# Mutating a minibinder against a sigma-70 region 2 protein

The target is an RNA polymerase sigma-70 region 2 domain-containing protein from Exiguobacterium.

Target sequence: MDDQAIIDLYWRRSERAIEATAQKYGGYCHTISYNILNSREDADECVNDTYMKAWQAIPPTRPSRLAAYLAKLVRNVSLHKYEKANAKKRGAGQVPLIVSELEHCLASSVATDSEVVELLNDFLAQLSQETRQIFMGRYFHFQSIKDIAKMRQVSESKVKMVLLRTRNDLKQMLEAEGVAL

Starting binder: MLTSDEKVEEIVDIQQDTLRDYGYGRPRPDADDAVKGGPPTPEDFVRIEAEVERGIAEVLADSDDEEAAEVRRNARVSDIAMLAFLLAYARARR

A model of the two together, with the target as the first chain:
């Protein structure tokens, strides 16, 4: 079913609109939300909320590109949920979001900060999910080692070891790329 | 006596606390202060670096030159990571 046919279902107030959206774009929306929240349960909730928001906005909205419209909706819903979760010291992984934003900076000029952001994005993409979440908790969410250990249900020794190893790996990559330390 | 790795983590705490004191980074769970978007302004950055440097000097007061140099390099990695995240996060919210 093409996008205009799906949008027509929304305009006719057919409940098939949500089913057609989920069938065609559910995986896409889930990937976007999961990349922000790093939780399947939270991503499922945000994708469902996205369908309800589309149902409420179409009509009178008529998106020319339904995929781009849904991506914007699910991203906004997911970022809002992330912000609420962050107030409770929840260490949701934001690595996929940062990776996505860094891709939009590919045409950036010779600014040194832009190069370091790209290096960090490439580095984060290579980490395991557990390691990335610990790293993001420490350096993106400004969490203490104690709080990370509590939230991840691992020992403080484990968190310290992961941070030490991962920071050393990042150091080596930055030095290899000529970043002054 | 702290190990070299423990000294790095103390410096990370100082970096985070100093950034927060100037309104940068994500708020603590028990804070209601507004958070400035993006990386620090050049003016704030100079002041933040000076405050962090004083904290680093205190952490390294009992370190020999070799340990101090190693700890400073490792702390610089964490500083770069946090500043890069502030930039990327600010762009993500726009």
């Amino acid at each position: 079913m093409d996008d205009q046919a799906i949008i027509d279902l929304y305009w006719r107030r057919s409940e098939r609109a949500i089913e057609a959206t989920a069938q065609k774009y559910g995986g896409y929306c889930h990937t976007i939300s999961y990349n922000i929240l790093n939780s399947r349960e939270d991503a499922d909730e945000c994708v469902n909320d996205t369908y309800m928001k589309a149902w409420q906005a179409i009509p009178p909205t008529r998106p020319s590109r339904l995929a781009a419209y849904l991506a914007k909706l699910v991203r906004n819903v997911s970022l809002h949920k992330y912000e609420k979760a962050n107030a409770k010291k929840r260490g949701a992984g934001q690595v996929p979001l940062i990776v996505s934003e860094l891709e939009h900076c590919l045409a950036s000029s010779v600014a040194t900060d832009s190069e370091v952001v790209e290096l960090l994005n490439d580095f984060l993409a290579q980490l395991s999910q557990e390691t990335r979440q610990i790293f993001m908790g420490r350096y993106f969410h400004f969490q203490s080692i104690k709080d990370i250990a509590k939230m991840r249900q691992v020992s403080e020794s484990k968190v310290k070891m992961v941070l030490l190893r991962t920071r050393n790996d990042l150091k080596q990559m930055l030095e290899a790329e000529g970043v002054a330390l | 006596m702290l190990t070299s790795d423990e000294k790095v983590e103390e410096i990370v705490d100082i970096q985070q606390d100093t950034l927060r004191d100037y309104g940068y980074g994500r708020p603590r769970p028990d804070a209601d202060d507004a958070v400035k978007g993006g990386p620090p302004t050049p003016e704030d950055f100079v002041r933040i670096e000076a405050e962090v440097e004083r904290g680093i000097a205190e952490v390294l007061a009992d370190s020999d030159d070799e340990e101090a140099a190693e700890v400073r390099r490792n702390a610089r990695v964490s500083d770069i990571a946090m500043l890069a995240f502030l930039l990327a996060y600010a762009r993500a919210r726009r």

All structures and effects on binding below are a computational model's predictions, presumably reasonable but never measured.

## Helix 3 and the hydrophobic patch

The first mutant combines I80L, A81M and F85Y. In the starting binder, Ile80 touches target Leu174, Ala81 meets target Phe135 and Tyr139, and Phe85 nestles among target Leu120, Leu124, Phe135, Met136, Tyr139 and Phe140. The mutations are predicted to weaken binding greatly, and no reliable pose emerges. Methionine may crowd alanine's small space, or the tyrosine hydroxyl may suit these oily surroundings poorly.

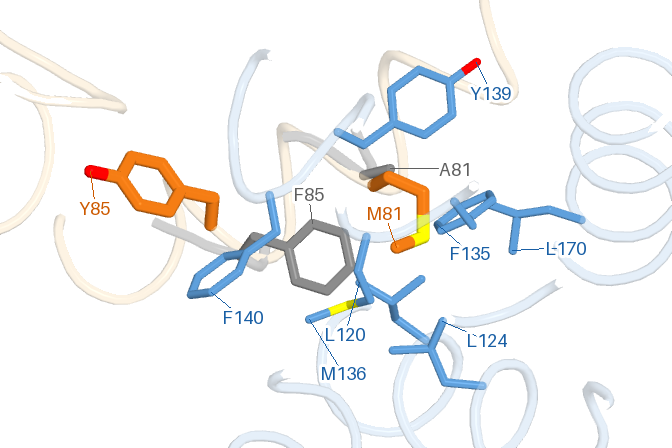
F85Y and A81M overlaid on the earlier pose near target Phe135 and Tyr139, with old side chains gray, new ones orange and target residues blue. Here and below, any dashes link polar atoms that lie close in one sampled model; the text goes by what most predictions agree on, which may be fewer bonds.

Y24K and S78Y replace a loop tyrosine that grazes target Phe142 and a serine lying against target Tyr139. This pair is predicted to weaken binding sharply. Binder Tyr78 still meets target Tyr139 and the lysine finds no lasting partner, but the binder shifts, and its Ala81 and Met82 leave that target ring. The bulkier side chain at 78 probably props the helix away.

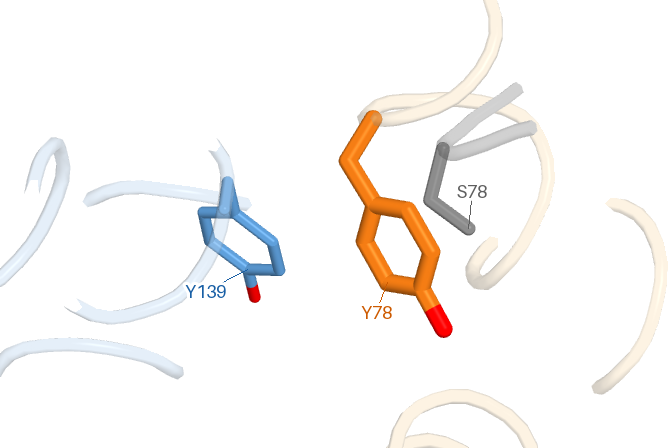
S78Y beside target Tyr139, with the old binder overlaid on the new pose.

R73N, R76V and A84V alter two arginines resting on target Leu181 and an alanine just reaching target Val117 and Leu120. Binding is predicted to weaken severely, with no dependable placement of the binder. Shorter side chains may lose hold of the target's end, and branched valine favors a helix less than alanine does.

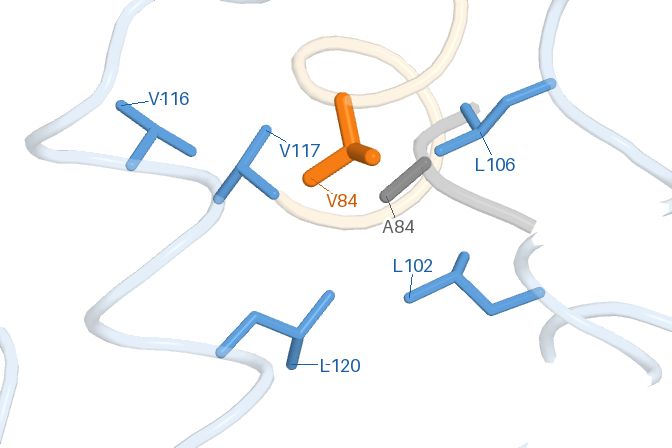
A84V near target Val116, Val117 and Leu120.

## Helix 1 and the edges of helix 3

Of the residues changed by E6D, Q16I and F45Y, only binder Gln16 steadily engages the target, lying on its Phe142 and hydrogen bonding to its Arg138 backbone. The mutant is predicted to strengthen binding and becomes the running best. In a shifted pose, binder Ile16 keeps the ring contact without the hydrogen bond, and Tyr45 stays clear of the target. Binder Asp6 and Arg91 gain salt bridges to target Lys160 and Asp113, respectively. Both charge pairing and a more hydrophobic neighbor for the ring could contribute.

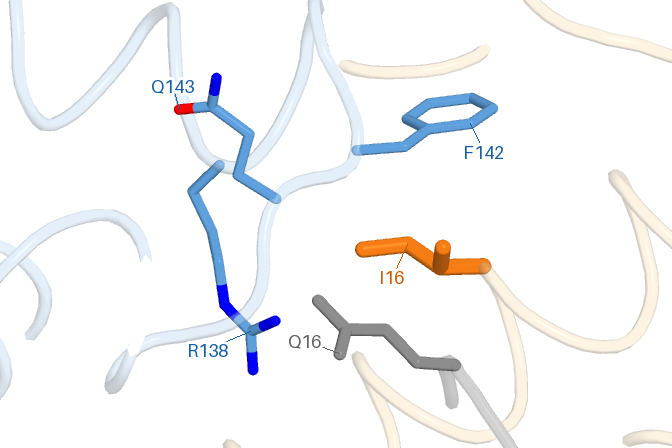
Q16I beside target Arg138 and Phe142.

R73W and A88S change residues that now only brush target Leu181 and Val117, respectively. Together they are predicted to weaken binding greatly. The tryptophan spreads over target Lys171, Glu175 and Leu181, and the serine grazes target Leu102. However, binder Val77, Ile80 and Phe85 lose target Leu181, Leu174 and Met136, respectively, suggesting that new packing at the edge comes at the center's expense.

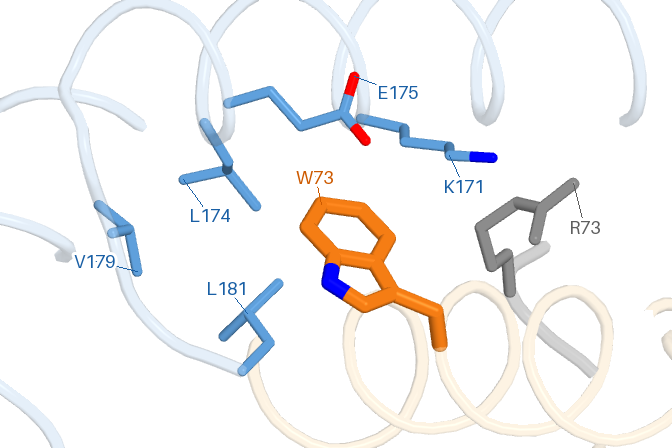
R73W among target Lys171, Glu175 and Leu181.

R26F replaces a loop arginine that skims target His141, while I80V trims the side chain on target Leu174. Binding is predicted to stay about the same, and neither mutation is kept. The pose adjusts, with binder Phe26 on target Phe140 and the valine preserving isoleucine's contact. Position 80 apparently tolerates a slightly smaller hydrophobic residue.

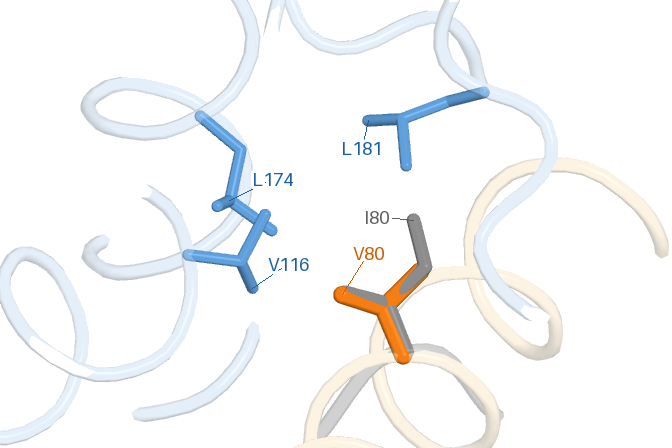
I80V near target Leu174 and Leu181, with the old binder overlaid on the new pose.

## Around target Arg167, Tyr139 and Phe140

The next mutant carries V8D, R20V and V77W. Binder Val8 touches target Arg167, binder Arg20 lies on target Phe142 and hydrogen bonds to its backbone, and binder Val77 fits among target Arg167, Leu170, Lys171 and Leu181. The prediction is for far weaker binding, without a credible pose. Tryptophan may be too large for the valine's niche, although either other mutation could also be costly.

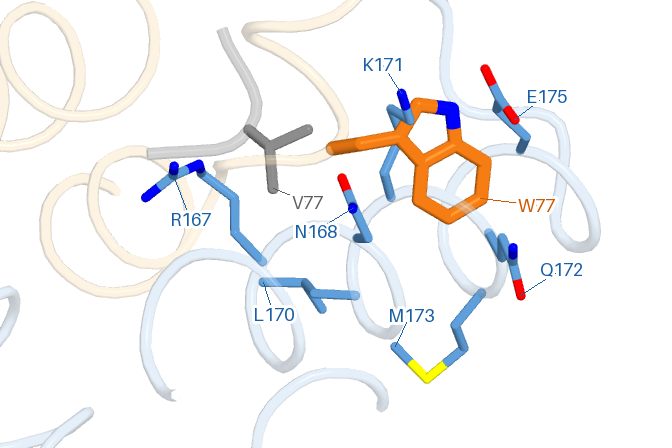
V77W overlaid on the earlier pose near target Arg167, Leu170 and Lys171.

V12D and Y89H replace a valine against target Arg138 and Tyr139 and a tyrosine against target Phe140. They are predicted to weaken binding drastically, leaving no trustworthy pose to inspect. One plausible cause is the cost of stripping water from aspartate in a site that held a nonpolar group, even with an arginine nearby.

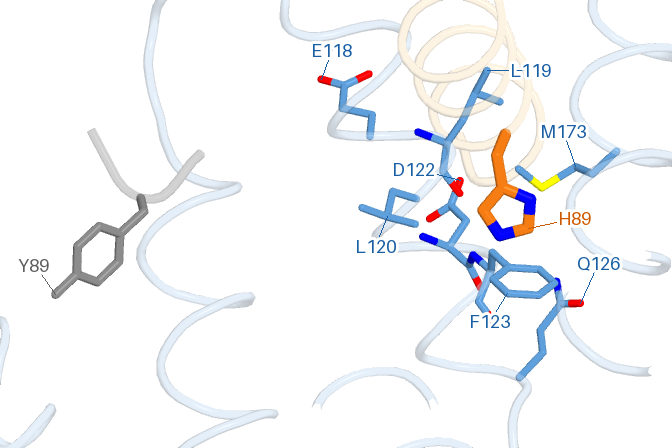
Y89H overlaid on the earlier pose, with target Leu119, Asp122 and Phe123.

D5N removes a charge beside target Leu164, and Y89E adds one in place of the ring on target Phe140. This combination is predicted to strengthen binding, and both mutations join the running best. Binder Asn5 keeps the leucine contact and hydrogen bonds to target Arg167, while the glutamate hardly reaches target Phe140. A shift also brings binder Arg73 and Ile80 onto target Leu181 and Leu106, respectively. These gains may explain the result, and the ring at 89 appears dispensable.

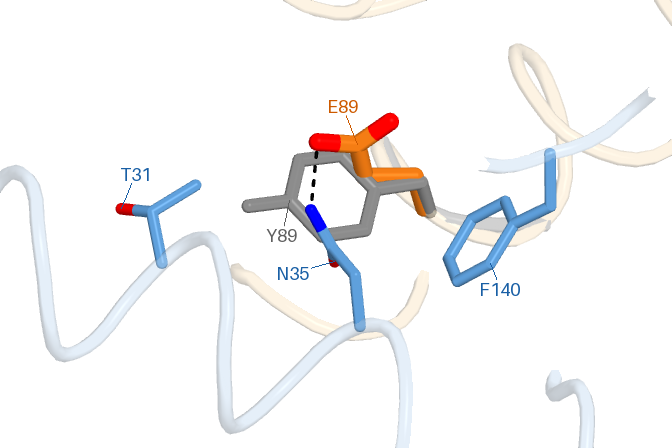
Y89E near target Thr31, Asn35 and Phe140, with the old binder overlaid on the new pose.

## The end of helix 3 and the loop

R91K and R93M change one arginine that now rests on target Ile98 and Glu101 and another with no stable partner. Predicted binding is essentially unchanged, so the running best stands. Binder Lys91 only brushes target Ser114, the methionine stays free, and binder Leu83 leaves target Cys105 as the pose moves. These arginines seem to contribute little.

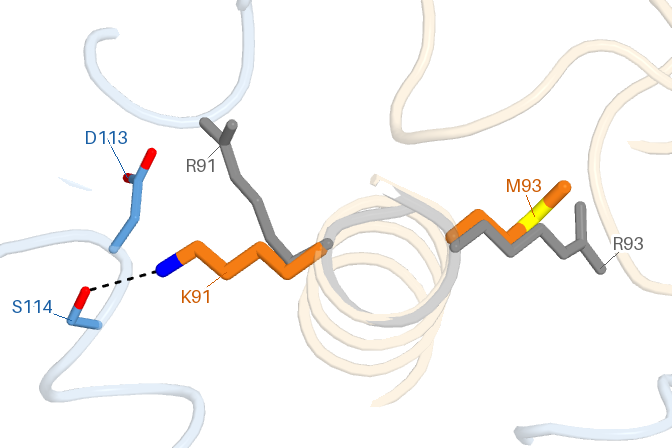
R91K and R93M with target Asp113 and Ser114, the old binder overlaid on the new pose.

R26P and L87E replace the loop arginine, now against target Phe140 and His141, and a leucine on target Val99. The pair is predicted to strengthen binding and is carried forward. The binder resettles with its Pro26 on target His141 and Phe142 and its Glu87 on target Val117, giving up some helix 3 packing. Proline may stiffen the loop against the aromatic rings, but its effect cannot be separated from the glutamate's.

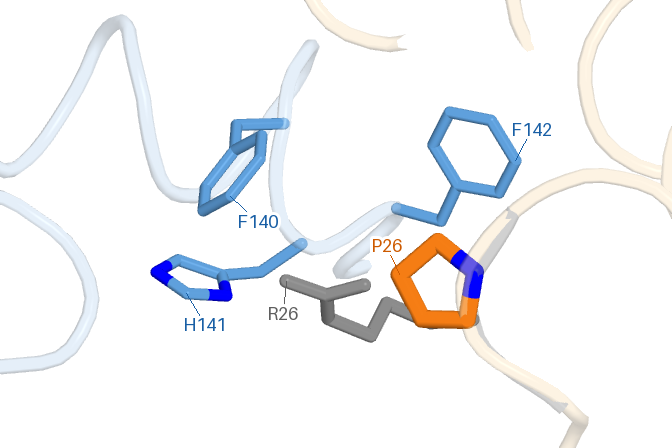
R26P beside target Phe140, His141 and Phe142, with the old binder overlaid on the new pose.

R20V, G25M and A92H alter the arginine holding target Phe142, a glycine grazing the same ring and an alanine lightly touching target Ser108 and Ser109. The mutant is predicted to weaken binding. Binder Val20 retains the ring contact and makes a backbone hydrogen bond to target Tyr28, while binder Met25 and His92 reach target Ile32 and His104, respectively. These additions, in a shifted pose, may not repay the lost hydrogen bond to target Phe142.

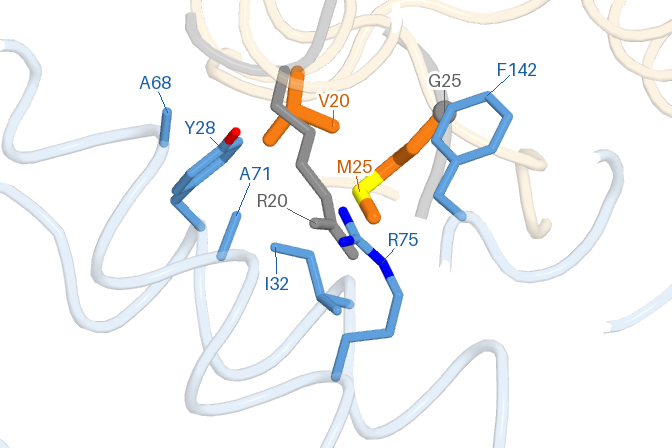
R20V and G25M near target Tyr28, Ile32 and Phe142, with the old binder overlaid on the new pose.

## The aromatic cluster and target Arg138

R20I changes that same arginine on target Phe142, and F85W enlarges the ring seated in the target's hydrophobic patch. Weaker binding is predicted. The isoleucine packs without hydrogen bonding, binder Trp85 keeps only target Phe140, and binder Glu87 leaves target Val117. Tryptophan probably cannot settle where phenylalanine fits.

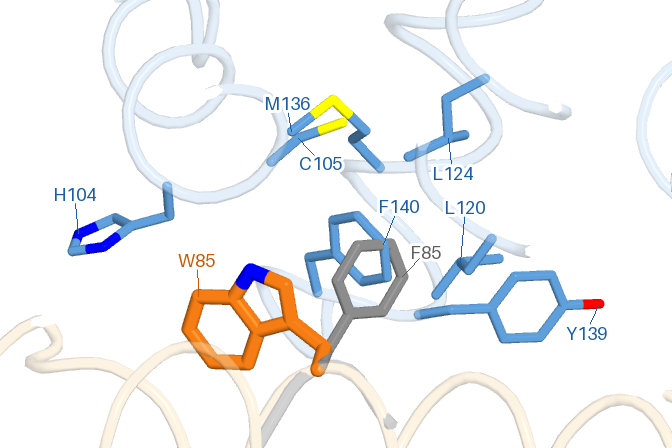
F85W with target Leu120, Met136, Tyr139 and Phe140.

I16R, P26R and M82Q all change residues touching target Phe142; the proline also meets target His141, and the methionine target Tyr139. They are predicted to weaken binding greatly. Binder Gln82 keeps both neighbors, but Arg26 on the loop only skims the target, and binder Arg16, though still on the ring, approaches target Arg138. Charge repulsion and a more polar covering for the rings are likely penalties.

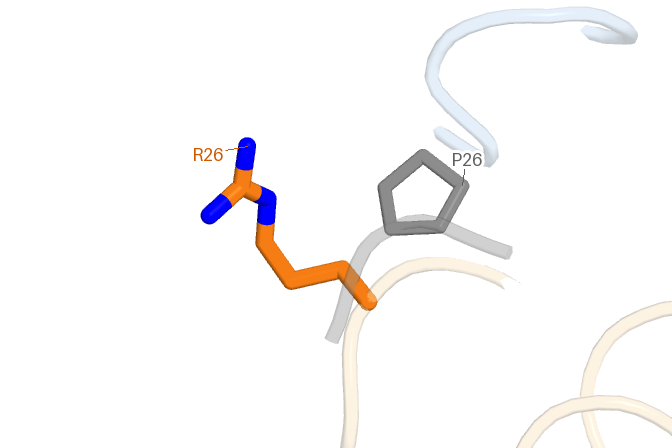
P26R with the old binder overlaid on the new pose and no target residue near enough to draw.

R20A, M82A and R91N shorten the arginine on target Phe142, the methionine spanning target Tyr139 and Phe142, and an arginine loosely touching target Thr112 to Ser114 and Val117. Binding is predicted to weaken steeply. The alanines scarcely reach the rings, and the asparagine has no regular contact. Since the pose holds, lost packing and the missing hydrogen bond from binder Arg20 offer the simplest explanation.

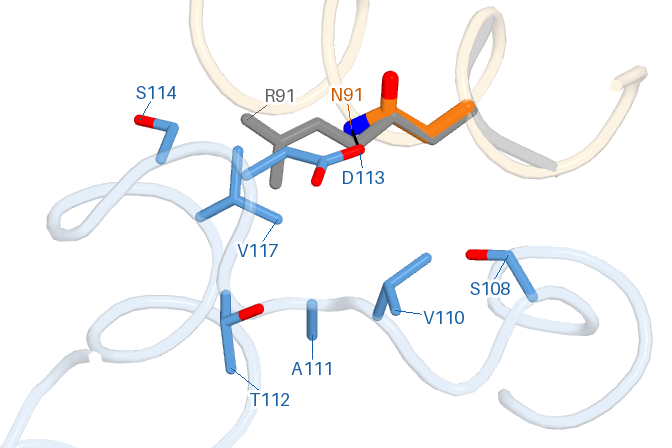
R91N near target Thr112, Asp113, Ser114 and Val117.

V12Y enlarges the valine on target Arg138 and Tyr139, while R20L and R76I replace arginines that pack against target Phe142 and Leu181 and hydrogen bond to their backbones. This set is predicted to weaken binding by a wide margin. Both bonds vanish, although the packing persists and binder Tyr12 bonds to the target Arg138 backbone. Binder Val77 loses target Leu181 and binder Met82 loses target Tyr139, perhaps because the new ring wedges the surfaces apart.

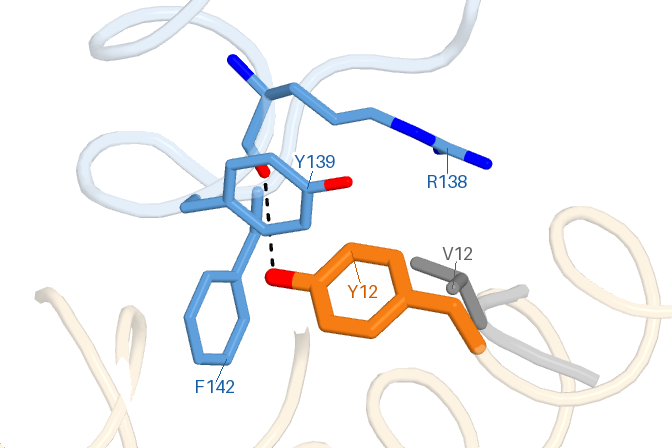
V12Y beside target Arg138 and Tyr139, with the old binder overlaid on the new pose.

G25Y and A81E replace the glycine at the fringe of target Phe142 and the alanine against target Phe135 and Tyr139. The mutations are predicted to weaken binding severely, and the binder has no convincing pose. Glutamate probably brings too much bulk and charge into a tight nonpolar site, and the loop may also need glycine's flexibility.

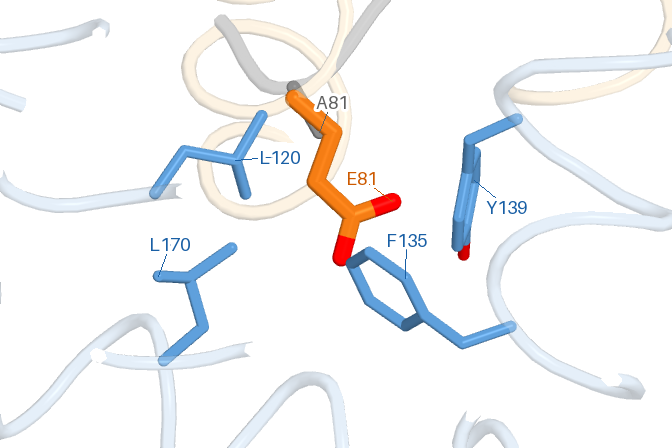
A81E overlaid on the earlier pose among target Leu120, Phe135, Tyr139 and Leu170.

E9Q neutralizes a glutamate that forms salt bridges with target Arg138 and Arg167 and touches target Ile145, while I16Y and L19M change residues on target Phe142. Much weaker binding is predicted. Binder Gln9 and Tyr16 keep the old packing and hydrogen bond to target Arg138, but the salt bridges are gone. Binder Met19 only grazes the ring, and binder Ala81 and Met82 leave target Tyr139. Neutral hydrogen bonds seemingly cannot offset these losses.

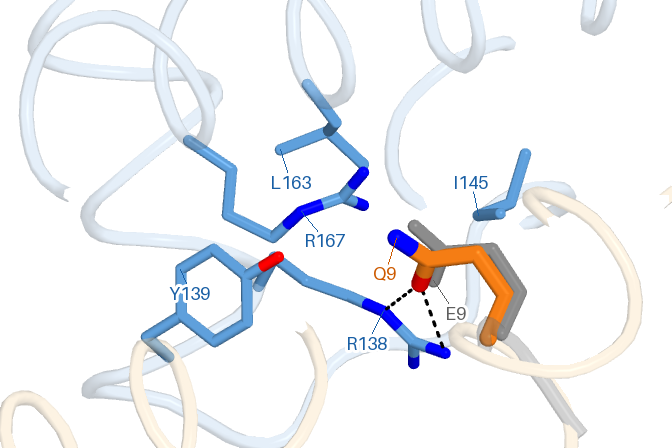
E9Q near target Arg138, Ile145 and Arg167, with the old binder overlaid on the new pose.

## The whole interface

The best design carries D5N, E6D, Q16I, R26P, F45Y, L87E and Y89E, which together are predicted to strengthen binding greatly over the start.

Final binder: MLTSNDKVEEIVDIQIDTLRDYGYGPPRPDADDAVKGGPPTPEDYVRIEAEVERGIAEVLADSDDEEAAEVRRNARVSDIAMLAFLEAEARARR

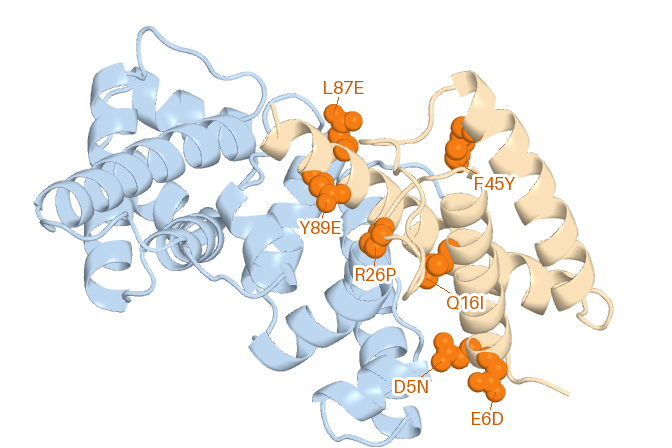
The final complex, with the target pale blue, the binder pale orange and side chains that differ from the start as orange spheres.

On binder helix 3, the predictions favor closely fitted, mostly nonpolar side chains: Phe85 in the hydrophobic patch, small Ser78 and Ala81 against target Tyr139, Met82 across target Tyr139 and Phe142, and Val77 and Ile80 (or valine) by target Leu170 and Leu174.

On helix 1 and the loop, they favor acidic Asp6, Glu9 and Asp13 facing the target's Lys160, Arg138 and Arg167, together with a hydrogen-bonding Asn5 and compact Val8 and Val12 on the binder. Binder Ile16, Leu19 and Pro26 give target Phe142 nonpolar surroundings, while binder Arg20 and Arg76 supply both packing and hydrogen bonds to the target backbone.

The predictions disfavor extra bulk at binder positions 12, 77, 78, 81 and 85, acids at 12 and 81, positive charge beside target Arg138, and peripheral contacts gained at the cost of central packing. Because every mutant combines mutations, each preference for a single position remains an inference.